# Nanobody variants against a Nitrospirota PilZ domain-containing protein

Target, a PilZ domain-containing protein from Nitrospirota (possibly one domain of it): MNRHASTVRGSERSDEVTENERRGRRVDLSCRVFFFGKDDFEGEAVLVDVSTGGCQISTSETIAVGALLKLSIFLPDHKWPMRVDEVIVRWAQDGRYGIEFTSIRLAQRERLRALVMKGKG

Starting nanobody (VHH): DVQLVESGGGLVQAGGSLRLSCAASGFTFSDYAMYWGRQAPGKGREWVSFILKRGRGAAYASSVKGRFTISRDNAKNTLYLQMNNLKPEDTALYYCAKFDFNVGPDEDSWGQGTQVTVSS

Here is the predicted structure of the unmutated complex.
């Protein structure tokens, strides 16, 4: 499992860069995520980071650790939102949630791989 | 059978407004997230706006954010798109769609579309 090398957020503090440079290169508040769970549970979150195997999201909704969800992720690289068929919530802290993708189509994983490679900078 | 019927399109001058409606039948409307897409002449179909099944969250393509508002009335099985400050580049056939996690967007259920033409 490739958790650290694939994270889009990695090495954010490599040097002092201008706000314009950081704003232009990183996932920002415009990247929405919608999540869908059991019993009509649904909500909205902001994407904090993404890798080929998972993501971190930030939301005011309370989500249980171990919950199984479906995600619709509005990535900056593509016109269509990415659909992730099944994810599991692995941890929760201060309104942030660590998400593992447990069922994702090959085409969407390849799309993430391309995004992560471009986001390494 | 899923049926989605769009209406409210037409010819409008740049800067104008239109409100699109999508009447849904043949499925439990309130059980599904919904979205609008559009297709300009000679272009591929693109996503415009998305709304959760209870209407508490929405997303917009960057080209329309701040100008378009998606909404729904689950009691009337109707999806809406309020389009303000229209631009010539908004000219397209607009479709509503039922979101289905089990398929890609080309395989979602789509309506036949309503034409929006924005003149300069």
């Amino acid at each position: 499992m490739n958790r650290h090398a694939s994270t889009v957020r990695g090495s954010e503090r490599s040097d002092e860069v201008t706000e314009n440079e950081r704003r232009g290169r990183r996932v920002d508040l415009s990247c929405r995520v919608f999540f869908f769970g059991k019993d009509d549970f649904e909500g909205e979150a902001v994407l904090v980071d993404v890798s080929t195997g998972g993501c971190q999201i930030s939301t005011s909704e309370t989500i249980a650790v171990g919950a199984l969800l479906k995600l619709s992720i509005f990535l900056p690289d593509h016109k269509w939102p990415m659909r992730v068929d099944e994810v599991i919530v692995r941890w929760a802290q201060d309104g942030r949630y660590g998400i593992e993708f447990t069922s994702i189509r090959l085409a969407q994983r390849e799309r993430l791989r391309a995004l992560v490679m471009k986001g390494k900078g | 059978d899923v049926q989605l019927v769009e209406s409210g399109g037409g010819l409008v001058q740049a800067g104008g407004s239109l409100r699109l409606s999508c009447a849904a039948s043949g499925f439990t409307f309130s059980d599904y997230a919904m979205y609008w897409g559009r297709q300009a002449p000679g272009k591929g179909r693109e996503w415009v706006s998305f709304i959760l099944k209870r209407g508490r969250g929405a997303a917009y393509a960057s080209s329309v954010k701040g100008r378009f508002t998606i909404s729904r009335d689950n009691a009337k099985n109707t999806l809406y798109l309020q389009m303000n400050n229209l631009k010539p580049e908004d000219t397209a056939l607009y479709y509503c769609a039922k979101f289905d996690f089990n398929v890609g967007p080309d395989e979602d259920s789509w309506g036949q579309g309503t034409q929006v033409t924005v003149s300069s």

The site lay mainly on the target's strands, where the aromatic residues F34, F36 and F74 sat among polar and charged ones, including R32, E42, K70, S72 and R83. Target loops added D40, W80, P81 and R105. In the starting design, the nanobody's CDR2 covered the region around F34, F36 and E42, its CDR3 ran past R83 and R105, and its framework met W80. Residues are numbered sequentially along each chain, so nanobody positions do not follow an antibody numbering scheme.

All structures here were computed, and every effect on binding was judged from a model's rating of the predicted interface, with nothing measured. Each mutant was made from the best design up to that point, called the reference, and compared with it. The first reference was the starting design.

## R54->S

The R54->S mutant, in CDR2, scored about level with the reference. The arginine had made a hydrogen bond to the backbone of target D40, while its own backbone bonded to target E42. Serine kept the backbone bond and exchanged the D40 contact for a hydrogen bond to E42. One polar contact may simply have made up for the other, and the edit was not kept.

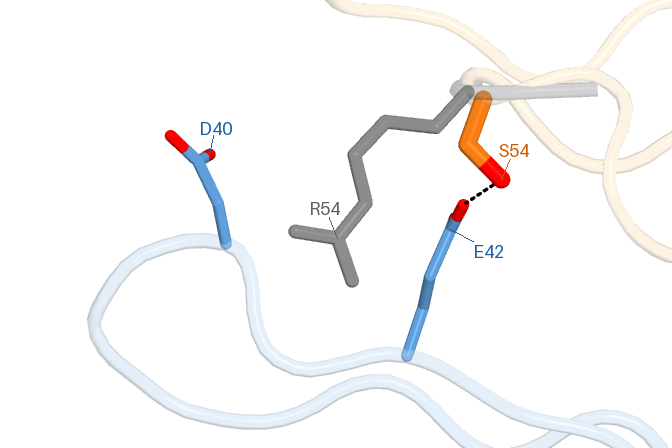
R54->S beside target D40 and E42, with the old side chain in gray, the new one in orange and target residues in blue. Throughout, dashed lines are the polar contacts of just the one model drawn; a bond that most other predictions lack is treated as absent in the text.

## R54->K

Keeping the positive charge with R54->K also made no appreciable difference. Lysine rested against target D40 in place of the hydrogen bond to its backbone, and the main-chain bond to target E42 persisted. Arginine, serine and lysine all shared that bond, which may explain why the side chain mattered so little. The reference retained R54.

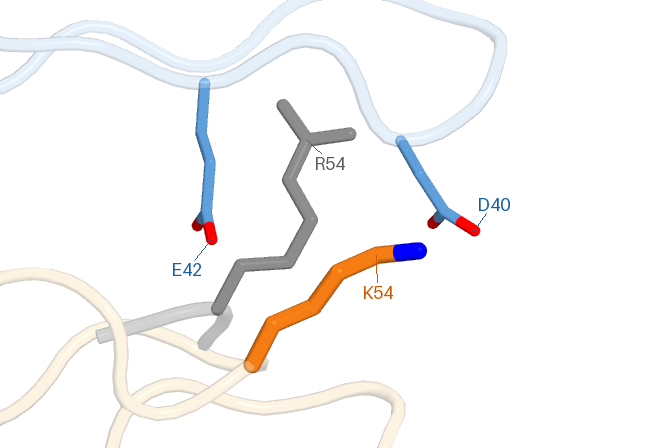
R54->K, shown with target D40 and E42.

## R56->K

Further along CDR2, R56->K scored on a par with the reference and was set aside. Both arginine and lysine only grazed target E44, so the edit preserved the charge at a position with little part in the interface. Nanobody R54 came into closer contact with target E42, without evident benefit.

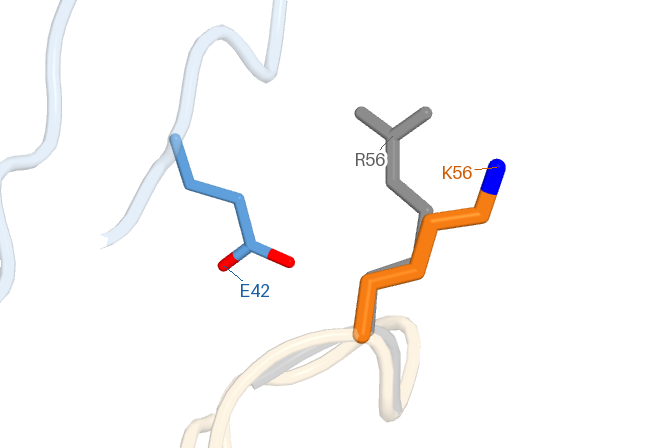
R56->K, with target E42 in view.

## Y35->R

At the end of CDR1, Y35->R scored below the reference. The tyrosine had lain against target W80. Arginine still reached that ring, but it brought a positive charge close to target R83. Elsewhere, nanobody N102 lost its backbone hydrogen bond to target R105.

Some shifts looked favorable: nanobody A59 and F101 gained contact with target R32 and D85, respectively, and nanobody D31 no longer sat near the like-charged target D40. Repulsion from R83, perhaps together with the loss of an aromatic partner for W80, probably outweighed them. Y35 stayed.

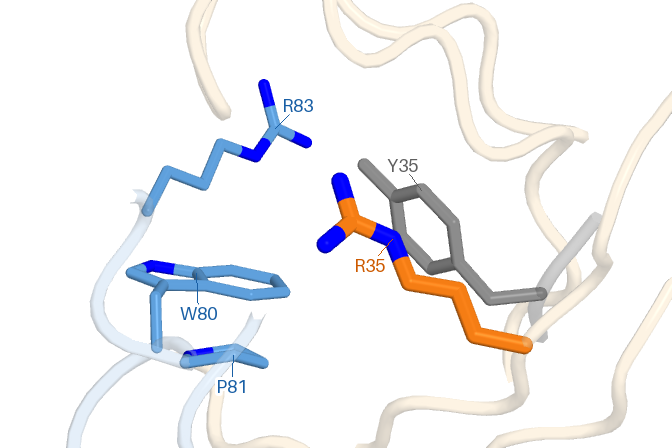
Y35->R near target W80, P81 and R83.

## G104->A

The CDR3 edit G104->A scored neither above nor below the reference. Like glycine, alanine had only marginal contact with target R83 and R105. Nanobody P105 settled against target R83, and nanobody R54 against target E42. The loop apparently had room for a methyl group but gained little from it, and glycine was retained.

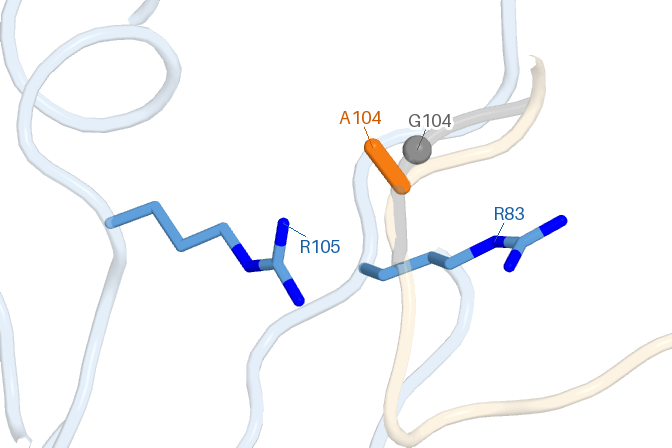
G104->A alongside target R83 and R105.

## F99->K

With F99->K in CDR3, the design fell below the reference. The phenylalanine ring had leaned on target R83, a favorable arrangement for an aromatic group and an arginine. Lysine formed a hydrogen bond to target S72 but put its own positive charge beside R83, and nanobody P105 lost contact with target W80. As with Y35->R, trading a ring for a cation near R83 seemed a poor exchange. The edit was dropped.

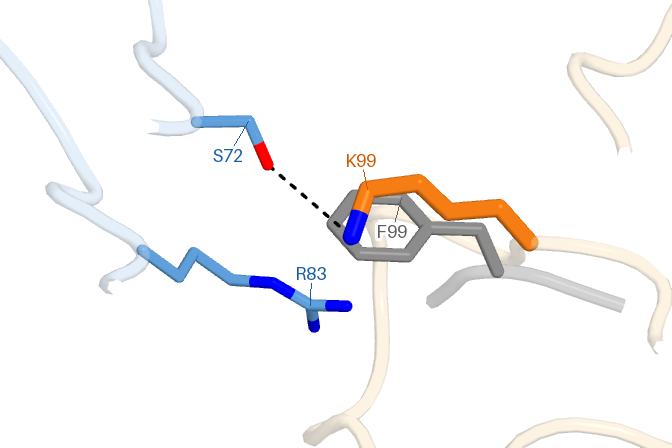
F99->K with target S72 and R83.

## R56->Y

R56->Y left the score essentially where it was. Tyrosine removed a charge from CDR2 and added a ring, yet it brushed target E44 as lightly as arginine had. Together with the lysine mutant, this suggested that position 56 was too peripheral for its chemistry to count for much. The starting design remained the reference.

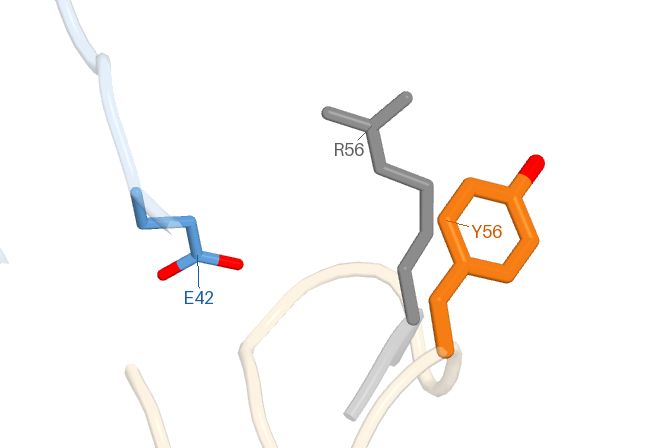
R56->Y, drawn with target E42.

## V103->D

In CDR3, V103->D scored above the reference. Valine had contributed a backbone hydrogen bond to target R83. Aspartate instead lay against target R105 and formed a salt bridge with it. Nearby, nanobody N102 gained a hydrogen bond to target R83, and nanobody F99 reached target S72.

An acidic side chain was a plausible match for this basic part of the target, although the gain could also have come from the adjustments along the loop. The mutant became the reference, carrying D103 forward.

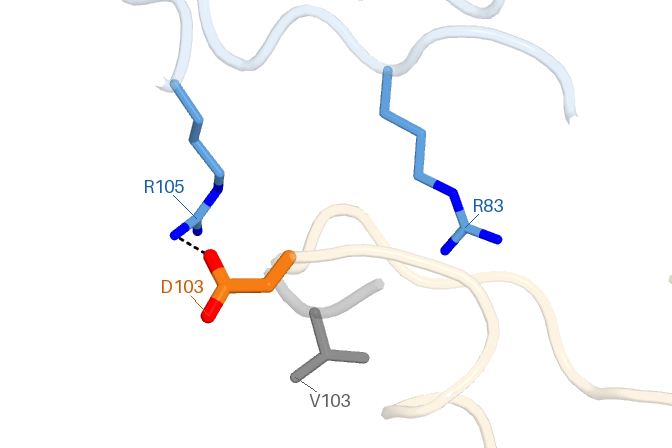
V103->D next to target R83 and R105.

## L52->H

The CDR2 mutant L52->H scored below the new reference. Leucine had touched target F34, F36, E42 and G43. Histidine added a hydrogen bond to E42 and stayed against F34 and G43, but no longer met F36. Its neighbors lost contacts too: nanobody F50 came away from target F36, and both K53 and R54 lost their backbone bonds to target E42.

The rigid, polar ring probably fitted poorly here and displaced the loop, at a cost that its hydrogen bond did not cover. Histidine was not carried forward.

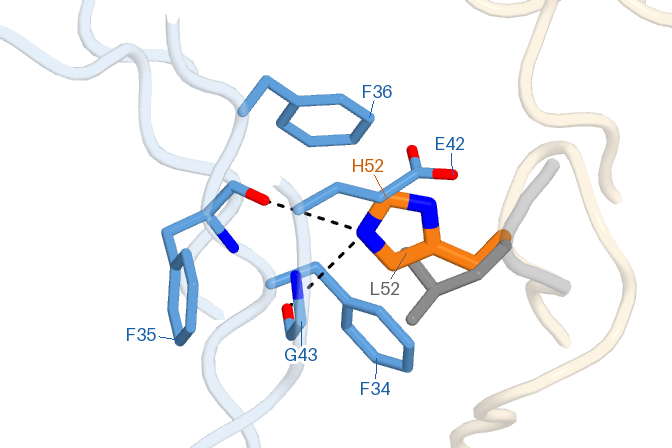
L52->H against target F34, F35, F36, E42 and G43.

## L52->T

At the same position, L52->T lifted the design above the reference. Threonine kept contact with both target F34 and F36 and made a hydrogen bond to target E42, while giving up leucine's packing against E42 and G43. Nanobody K53 moved onto target F36 and lost its salt bridge with target D40.

Threonine offers a methyl group and a hydroxyl on a compact side chain, which suits a spot where aromatic rings border a carboxylate. Histidine had also bonded to E42, so that bond alone could not explain the gain. More likely, threonine supplied it while preserving the F36 contact and the loop's backbone bonds. The reference now carried L52->T + V103->D.

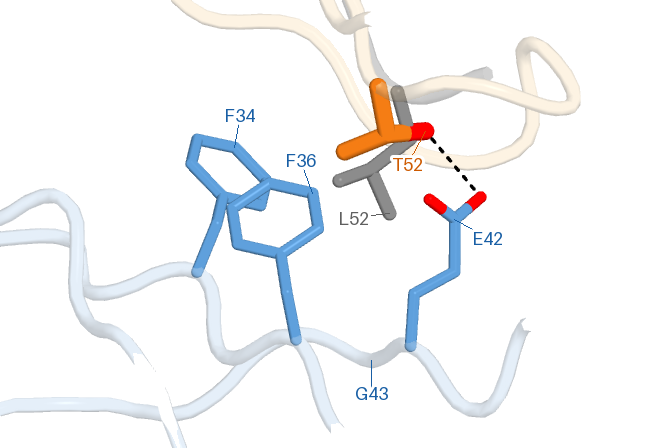
L52->T among target F34, F36, E42 and G43.

## F50->I

F50->I, at the start of CDR2, scored far below the reference. Phenylalanine had spanned target F34, F36, S72 and F74, whereas isoleucine made no consistent contact with the target. The losses spread: nanobody K53, R54 and F101 no longer lay against target F36, E42 and L71, respectively.

Hydrophobic character alone was evidently insufficient. The shorter, branched side chain probably could not cover the aromatic patch as the flat ring had, leaving both CDR2 and CDR3 less well seated. F50 was kept.

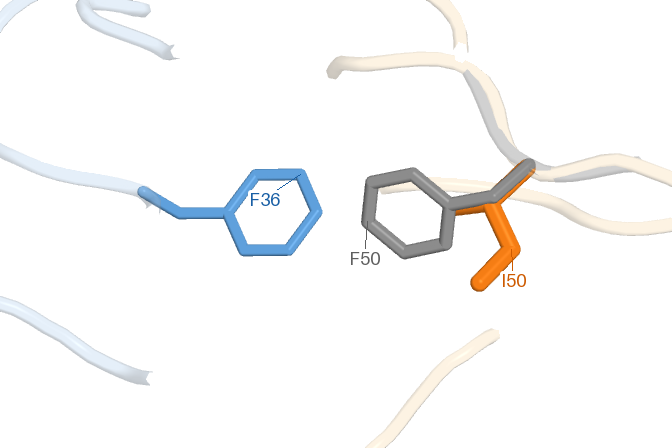
F50->I near target F36, with the old binder superimposed on the new pose.

## K53->R

The score for K53->R, in CDR2, was much the same as that of the reference. Arginine preserved lysine's contact with target F36 and its backbone bond to target E42. It also touched target D40, hydrogen-bonded to the backbones of target G37 and F41, and formed a salt bridge with E42. Nanobody R54 gained a salt bridge with D40.

These extra contacts did not account for the flat result, though exposed polar interactions often yield little because they replace bonds to water. Lysine remained in the reference.

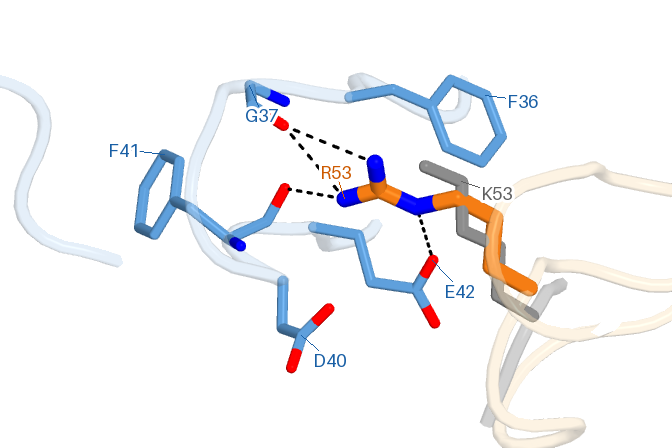
K53->R with target F36, G37, D40, F41 and E42.

## A33->V

In CDR1, A33->V roughly tied with the reference. Alanine already touched target F36, and valine did the same, while nanobody F99 lost its contact with target S72. The position tolerated the added bulk, but the larger side chain reached no new target residue. The edit was not adopted.

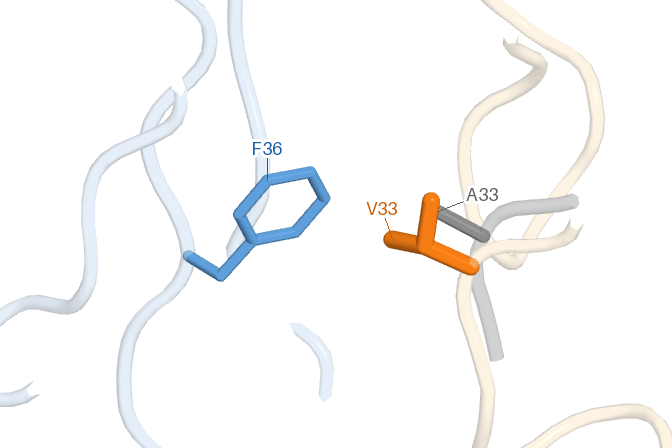
A33->V beside target F36.

## D103->E

Lengthening the CDR3 acid with D103->E produced no clear change in score. Glutamate gave up aspartate's packing and salt bridge with target R105 and made a backbone hydrogen bond to target R83. Nanobody F101 also lost contact with R83. The even result suggested that the R105 salt bridge was dispensable in this background. D103 stayed in the reference.

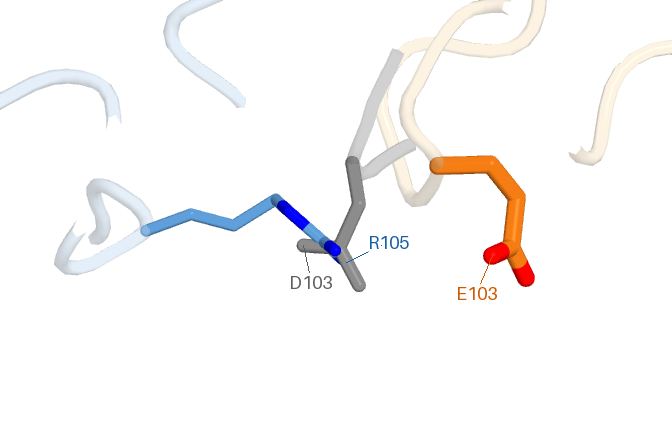
D103->E, shown with target R105.

## D103->V

D103->V, which restored the starting residue, scored above the reference and replaced it. Valine lost the packing and salt bridge with target R105 and recovered the backbone hydrogen bond to target R83.

The order of the two residues had therefore reversed: aspartate was preferred when the nanobody had L52, and valine when it had T52. The contacts did not explain this, especially as glutamate had made the same backbone bond without a gain. The preference may have depended on how CDR2 was seated, or it may have reflected variation between predictions.

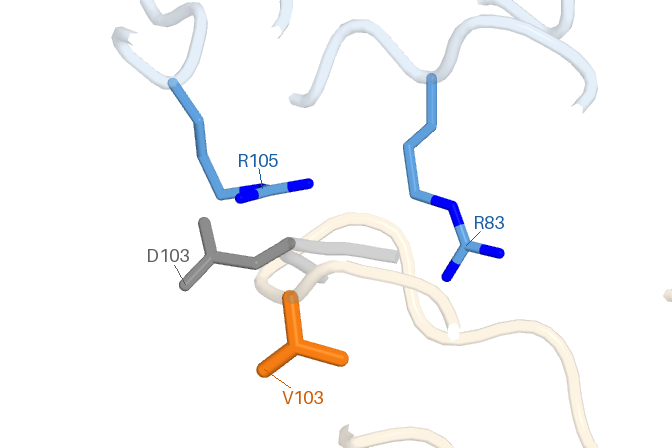
D103->V near target R83 and R105.

## The final design: L52->T

The best design of the series differed from the start only by L52->T, since position 103 had returned to valine. It scored far above the starting design, and its interface was predicted with confidence.

Final nanobody: DVQLVESGGGLVQAGGSLRLSCAASGFTFSDYAMYWGRQAPGKGREWVSFITKRGRGAAYASSVKGRFTISRDNAKNTLYLQMNNLKPEDTALYYCAKFDFNVGPDEDSWGQGTQVTVSS

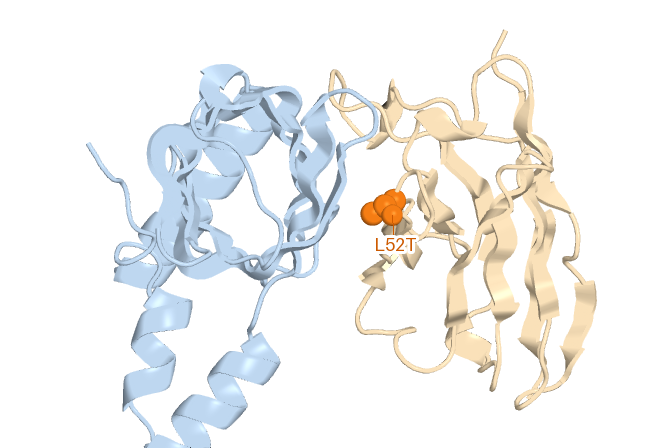
The whole final complex, with the target in pale blue, the nanobody in pale orange and the side chain changed by L52->T as orange spheres.

## What the target wanted from a binder

The predictions favored an aromatic side chain at nanobody position 50, where phenylalanine covered target F34, F36 and F74. Beside it, they preferred a compact threonine at 52, which touched F34 and F36 and bonded to target E42 while the backbones of nanobody residues 53 and 54 held their own bonds to E42.

Around target W80 and R83, the predictions favored the rings of nanobody Y35 and F99 over the cationic residues tried. In the final model, framework R45, W47 and W110 and CDR3 P105 also lay against W80, nanobody D108 formed a salt bridge with R83, and nanobody F101 stretched from target F36 to D85, although no edit tested these positions. Valine was preferred at 103 alongside T52, with no general case for an acid there. Positions 33, 53, 54, 56 and 104 accepted the substitutions tried without benefit.

For predicted binding, the changes to avoid were removing the ring at 50, putting a bulky polar ring at 52, and placing positive charge at 35 or 99 next to target R83.